How does a binder grip a surface where acidic and basic side chains crowd around exposed backbone and a few hydrophobic groups? That is the problem this nanobody faces on a nuclear transport factor 2 family protein from Rothia.

Target: MTPDQKLATRFEELIGYIGENNQHLIIEFLTGDFQLTLPNGAVKTAQEWIDDLDEDLFDLDEATLEDIATTAAEETGSATAQVQLVGTAYEQDVTGPHRFEATFTWTFSDWFIKSLKIIRV

Starting nanobody: EVQLVESGGGLVQPGRSLTLSCAASGFPRPVYNMGWYRQAPGKQRELVAAIVFRKITYADSVKGRFTISRDNAKNSIYLQMNSLRPEDTALYYCAAIDSTPDEDKLYWGQGTQVTVSS

This is the structural model for those sequences.
């Protein structure tokens, strides 16, 4: 599998794990410098997000991928996806359509996510 | 300035062990993403082991024999190499990636030689 093919697969897998609130698998995608940006503009570090998942503060029932686009260069990548969410995050109902925007780095022979921005559409 | 300094290489007989160390200094932030590569003469540099945040990865050829570990207080990583084989002979490089929203910067050490020979 080429790096380009692997990027789309990795992002699809991550979105699936996010919909399952699976912090154990989500954590394996993150760089140590990772940042999550929420629809309200708040930013979470990798450790903060994982702790929040463990405490059910970010608590999705479902994440359904409807469209995905990736662009991979030699050691960097970007991705967008249209995702239908069902659930709550930080006591807000986030059920409905969202756009996920992500950046990745190719290092140590795999894609790791550097940033994820979740935008309510 | 930013430096990665490897140590611990040497000449050893097959079946013996070595521990490599890599100390990182001069980084503006703690370094969370570090690993070991190796390059044998005439071959491309290949990944041996890495720690990215909480994920540890090994090359198939070293699984079960090598162990990577990290000491955050010393900003260092280590590679414990057991059951060494002649095929492990290579120049071993420490690598670190400083990943910001705008840019990835990959840093390399100068390397430490490991030679496994009778």
């Amino acid at each position: 599998m080429t790096p380009d093919q692997k990027l789309a697969t990795r992002f699809e897998e991550l979105i699936g794990y996010i919909g399952e609130n699976n912090q154990h698998l989500i954590i394996e995608f993150l760089t140590g410098d990772f940042q999550l940006t929420l629809p309200n503009g708040a930013v979470k570090t990798a450790q903060e997000w994982i702790d929040d998942l463990d405490e059910d503060l970010f608590d999705l029932d479902e994440a359904t991928l409807e469209d995905i686009a990736t662009t991979a260069a030699e050691e960097t990548g970007s991705a967008t996806a249209q995702v239908q969410l069902v659930g709550t995050a930080y006591e807000q109902d986030v059920t409905g359509p969202h756009r996920f925007e992500a950046t990745f780095t190719w290092t140590f022979s795999d894609w790791f996510i550097k940033s994820l921005k979740i935008i309510r559409v | 300035e930013v430096q990665l300094v490897e140590s611990g290489g040497g000449l050893v007989q097959p079946g013996r062990s070595l521990t490599l160390s890599c100390a990182a200094s001069g980084f503006p932030r703690p370094v969370y993403n570090m690993g070991w590569y190796r390059q044998a003469p005439g071959k491309q540099r290949e990944l041996v082991a890495a720690i990215v945040f909480r994920k540890i990865t090994y090359a198939d050829s070293v699984k079960g024999r090598f162990t990577i570990s990290r000491d955050n207080a010393k900003n260092s990583i280590y590679l414990q190499m057991n059951s060494l084989r002649p095929e492990d002979t290579a120049l071993y490089y420490c690598a670190a990636i400083d990943s910001t929203p705008d840019e990835d910067k990959l840093y390399w050490g100068q390397g430490t030689q490991v030679t496994v020979s009778s």

All structures and outcomes here are computed, and none has been confirmed by experiment. Residues are numbered sequentially along each chain, not by an antibody scheme. Each mutant is compared with the template, the best design so far.

## Mutant 1: CDR2 and CDR3

Problem: What happens when the binder receives F53→L and K55→Y in CDR2, with I97→S in CDR3?

Solution: The predicted effect is strongly negative. In the template, F53 lies against target I27, L30, T31, G32 and A46, K55 forms a salt bridge with target D110, and I97 touches target T107. Losing a ring, a charge or hydrophobic bulk could each matter, but the mutant cannot be placed reliably.

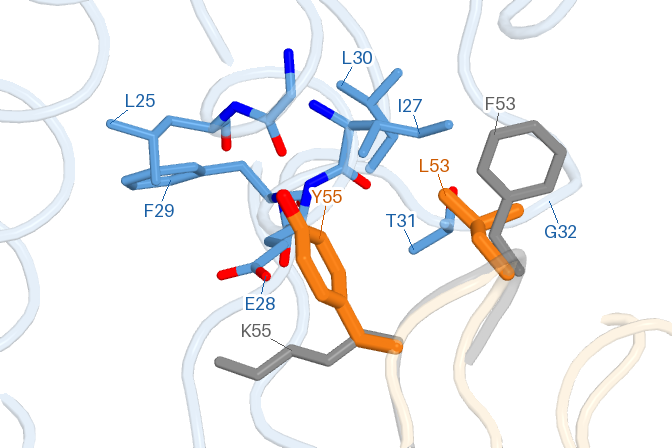
F53→L and K55→Y overlaid on the template's pose near target I27, E28 and L30, with old side chains gray, new ones orange and target residues blue. Only one of the repeated predictions is pictured each time, with dashes for its possible hydrogen bonds; some don't hold up in repeat predictions, and the text doesn't count them.

## Mutant 2: position 104

Problem: Does D104→T, removing a charge from CDR3, matter?

Solution: It is predicted to be neutral, and is not kept. The aspartate makes a hydrogen bond to target T105 and a salt bridge to target K114. Threonine offers just a hydrogen bond to K114, so the ion pair seems dispensable.

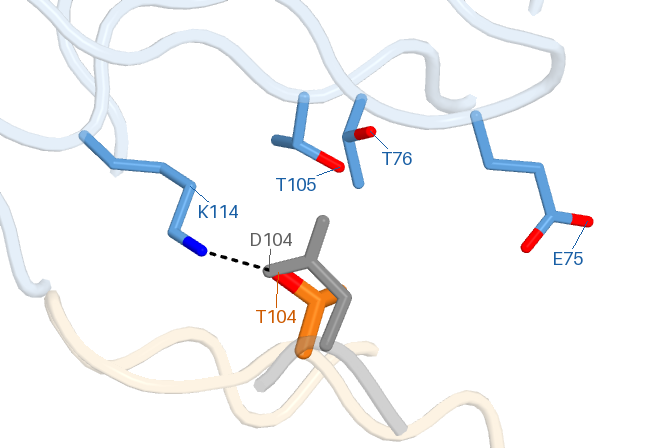
D104→T beside target T105 and K114.

## Mutant 3: positions 35, 50 and 99

Problem: How do G35→Q, A50→S and S99→G, one in each CDR, fare together?

Solution: They score far below the template. Binder G35 grazes target F108, binder A50 rests on that ring, and the S99 backbone hydrogen-bonds to target D33. Larger, polar groups may suit the ring poorly, but without a dependable pose the three effects cannot be separated.

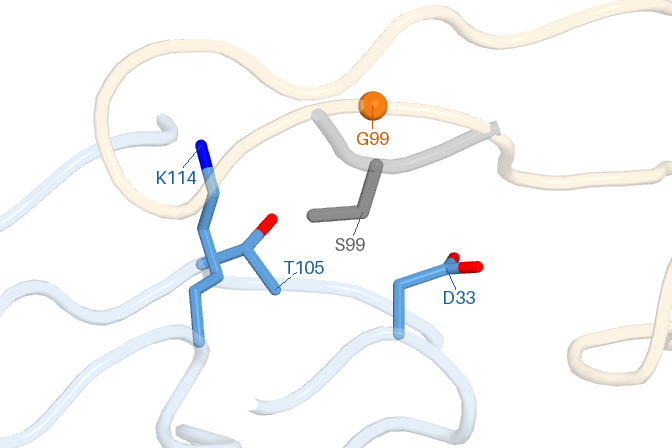
S99→G overlaid on the template's pose, with target D33, T105 and K114.

## Mutant 4: position 52

Problem: What does a longer side chain in CDR2, V52→M, do?

Solution: The mutant scores about level with the template, so valine stays. Both residues pack against target F108 and F112. Methionine also reaches target T31, with no evident benefit.

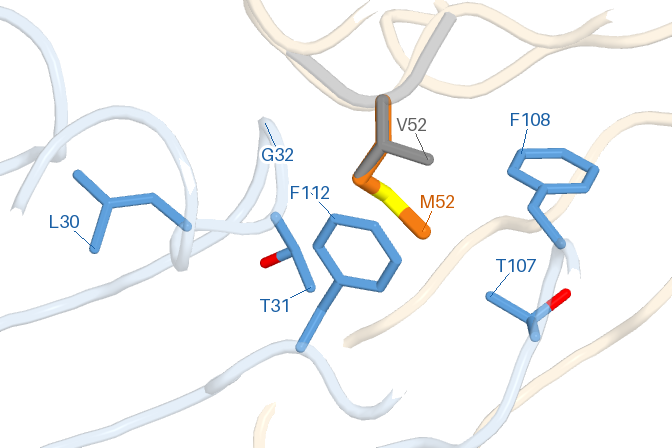
V52→M among target T31, F108 and F112.

## Mutant 5: position 32

Problem: What follows from Y32→N in CDR1?

Solution: It is predicted to diminish binding. Asparagine still touches target G32, as tyrosine does, but two other hydrogen bonds disappear: binder N33 to the target G32 backbone, and the binder S99 backbone to target D33. The cost may come from shifting these neighbours.

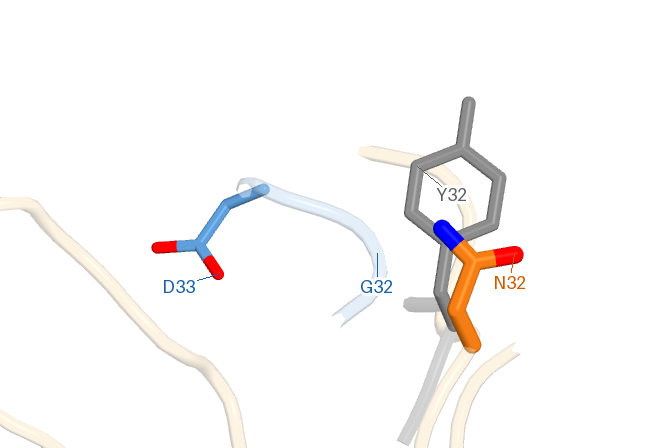
Y32→N next to target G32 and D33.

## Mutant 6: position 53

Problem: How does CDR2 respond to a change of ring, F53→H?

Solution: The mutation is predicted to be severely deleterious, and no convincing complex emerges. Histidine is smaller and more polar than phenylalanine, probably a poor match for the hydrophobic patch of target I27, L30 and A46.

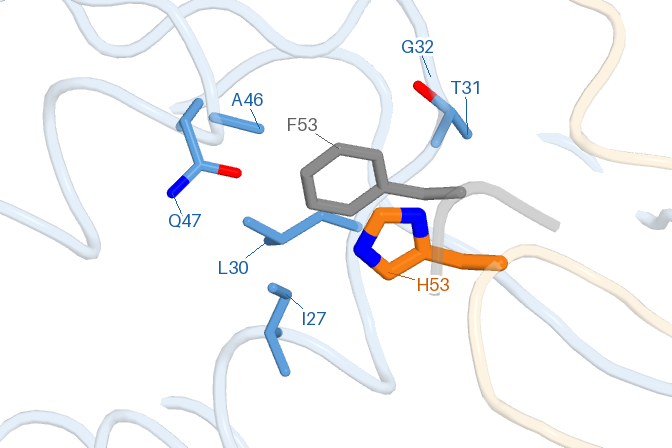
F53→H with target I27, L30 and A46.

## Mutant 7: position 35

Problem: What does G35→P do at the end of CDR1?

Solution: It scores far below the template and leaves the binding mode uncertain. Glycine only brushes target F108, so lost contact explains little. Proline may distort the backbone or crowd that ring.

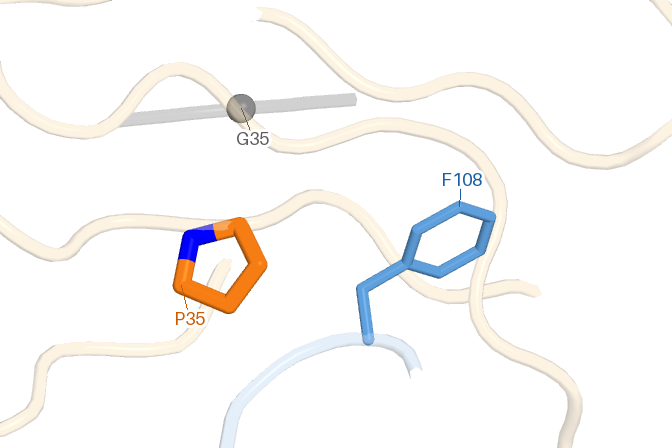
G35→P beside target F108.

## Mutant 8: position 106

Problem: What comes of adding an acid to CDR3 with L106→E?

Solution: It is predicted to boost binding, and this mutant becomes the template. Leucine has no consistent target partner, while glutamate sits near target E75, a like charge. The contacts do not explain the gain.

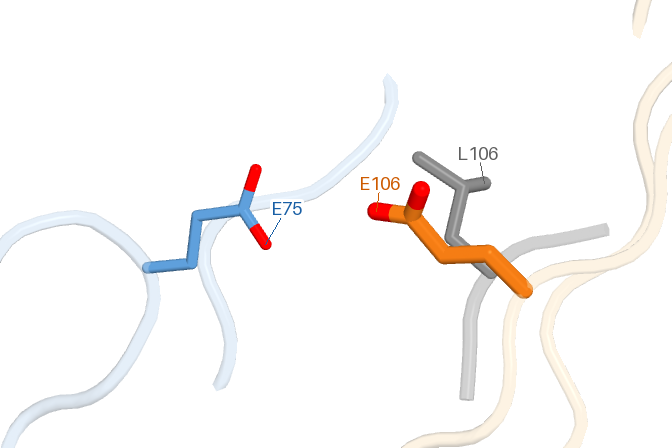
L106→E near target E75.

## Mutant 9: positions 35, 98 and 100

Problem: How does G35→V in CDR1 combine with D98→L and T100→N in CDR3?

Solution: The predicted effect is sharply negative, with no trustworthy pose. In the template, D98 lies near the like-charged target D33, and the T100 backbone bonds to target K114. Any relief from repulsion seems outweighed. Crowding of target F108 would fit all three replacements of binder G35, though only proline is tested alone.

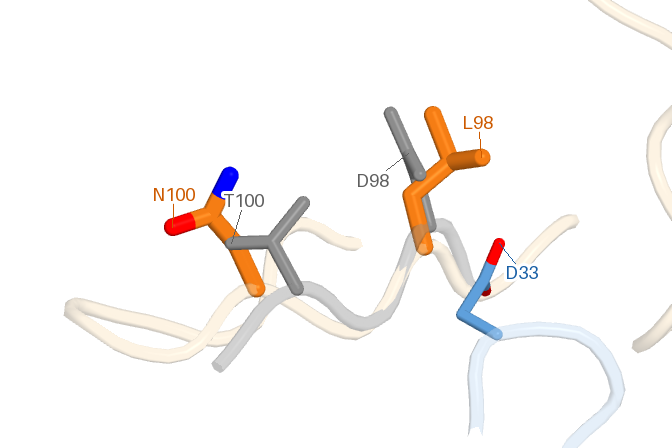
T100→N and D98→L overlaid on the template's pose near target D33.

## Mutant 10: positions 32, 33 and 97

Problem: What about Y32→E and N33→D in CDR1, with I97→Y in CDR3?

Solution: The combination is predicted to be beneficial, and all three mutations enter the template. Binder E32 keeps the contact with target G32. Binder D33 retains the hydrogen bond to the target G32 backbone and gains packing on target T31, but trades a hydrogen bond to target D33 for a like-charge approach.

Where binder I97 touches target F108 in the outgoing template, tyrosine lies across target T105 and T107 and hydrogen-bonds to T105. A ring with a hydroxyl suits these partly polar threonines. Elsewhere, binder R29 gains a salt bridge to target D33, while binder Y37 and E106 gain hydrogen bonds to the target F108 backbone and T107, respectively. No single mutation can take the credit.

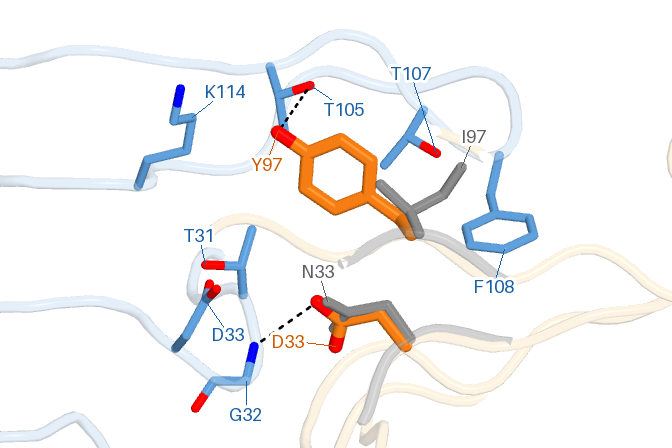
I97→Y and N33→D with target T31, G32, D33, T105 and T107.

## Mutant 11: position 33

Problem: What does an aromatic residue in CDR1, binder D33→Y, bring?

Solution: It is predicted to diminish binding greatly. The aspartate fits against target T31 and bonds to the target G32 backbone. Tyrosine may be too large for that spot, though no reliable structure is available to show it.

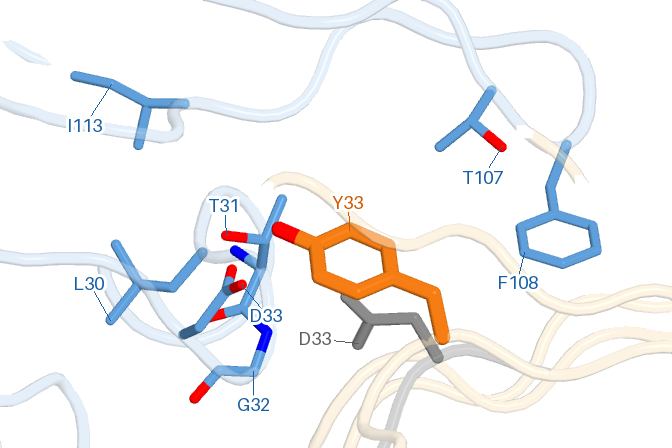
Binder D33→Y overlaid on the template's pose near target T31, G32 and F108.

## Mutant 12: positions 33, 34 and 100

Problem: How do D33→S and M34→W in CDR1 perform with T100→Y in CDR3?

Solution: They score below the template. Serine gives up the contacts with target T31 and G32. Before and after, binder residue 34 only grazes target F108, and residue 100 lacks a steady partner. Binder Y97 and E106 gain contacts with target F108, but binder R29 loses its salt bridge, Y37 its hydrogen bond and F53 its contact with target Q47. Serine may be too short to support this network, although its effect is not isolated.

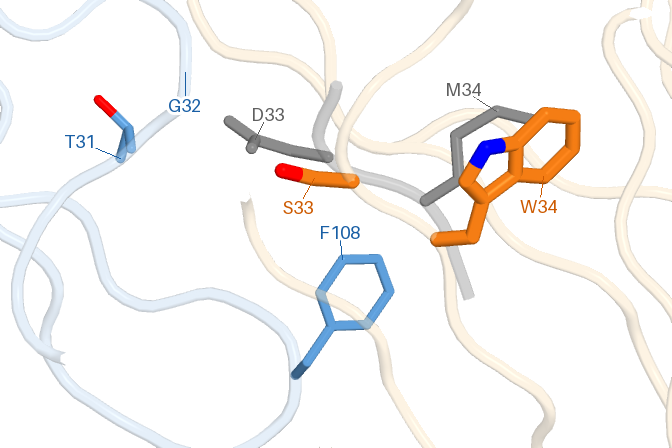
Binder D33→S and M34→W with target T31, G32 and F108.

## Mutant 13: position 54

Problem: Does removing a CDR2 charge with R54→M make a difference?

Solution: The predicted effect is neutral, and arginine stays. Methionine preserves the packing on target I27 but drops the hydrogen bond to target Q47, suggesting that this bond adds little.

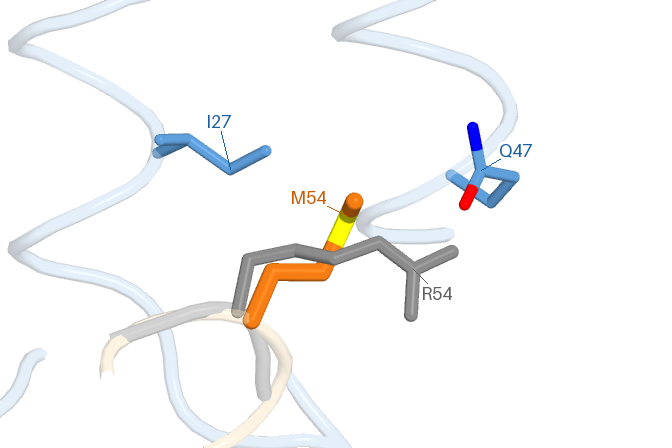
R54→M beside target I27 and Q47.

## Mutant 14: position 53 again

Problem: How does a branched side chain, F53→V, behave in CDR2?

Solution: It is predicted to be strongly deleterious. In this template, phenylalanine spans target I27, L30, G32, A46 and Q47, whereas valine reaches only I27 and T31. Binder R54 also loses its bond to target Q47, though Y97 gains contact with target F108. Hydrophobicity without the ring's breadth appears insufficient.

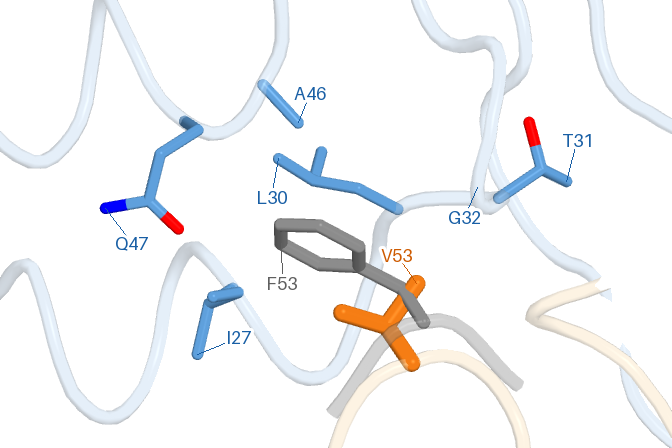
F53→V among target I27, L30, T31 and A46.

## Mutant 15: positions 50, 53 and 54

Problem: What results from A50→V, F53→M and R54→M, all in CDR2?

Solution: The mutant scores far below the template and finds no credible placement. Since R54→M alone is neutral, the likelier causes are valine crowding target F108, where alanine fits, or loss of the ring against target I27 and L30.

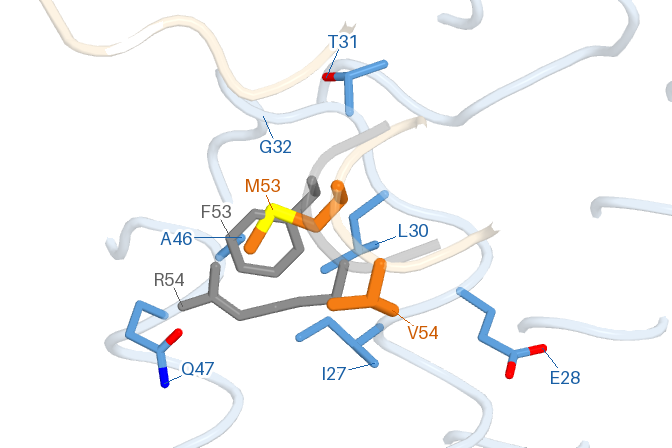
F53→M and R54→M overlaid on the template's pose near target I27, L30 and Q47.

## Mutant 16: position 99

Problem: What does S99→G in CDR3 do on its own?

Solution: The predicted effect is positive, and the mutation is kept. Glycine loses serine's side-chain hydrogen bond to target D33 but preserves the backbone one. The contacts do not account for the gain, though a freer backbone might. The drop in mutant 3 therefore probably reflects its other mutations, although the template differs.

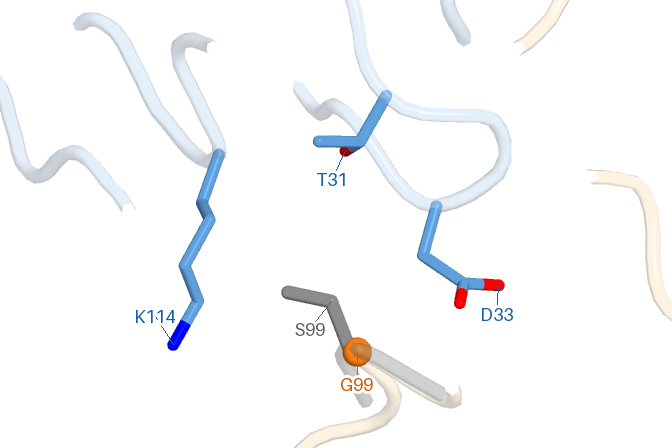
S99→G with target T31, D33 and K114.

## What this target wants

The best design carries Y32→E, N33→D, I97→Y, S99→G and L106→E. It scores far above the start, with a confidently predicted interface.

Final nanobody: EVQLVESGGGLVQPGRSLTLSCAASGFPRPVEDMGWYRQAPGKQRELVAAIVFRKITYADSVKGRFTISRDNAKNSIYLQMNSLRPEDTALYYCAAYDGTPDEDKEYWGQGTQVTVSS

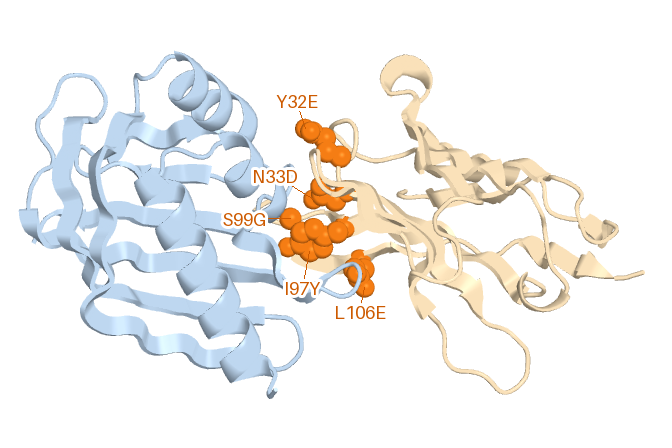
The final complex, with the target pale blue, the binder pale orange and side chains that differ from the start as orange spheres.

The predictions favor two hydrophobic anchors. Binder F53 covers the target patch around I27, L30 and A46, while binder Y37, L47, A50, V52 and A95 surround target F108. Nearby, binder K55 pairs with target D110, though it is never tested alone.

Around these anchors, they favor a compact polar residue at binder position 33 that bonds to the target G32 backbone, best seen as aspartate together with E32 and Y97. Glycine at 99 and glutamate at 106 each help, while positions 52 and 54 tolerate methionine and 104 tolerates threonine.

They argue against replacing binder F53 or G35, placing asparagine at 32, or putting a bulky ring at 33. Like charges near each other need not rule out a design here, and an extra contact need not improve its predicted binding.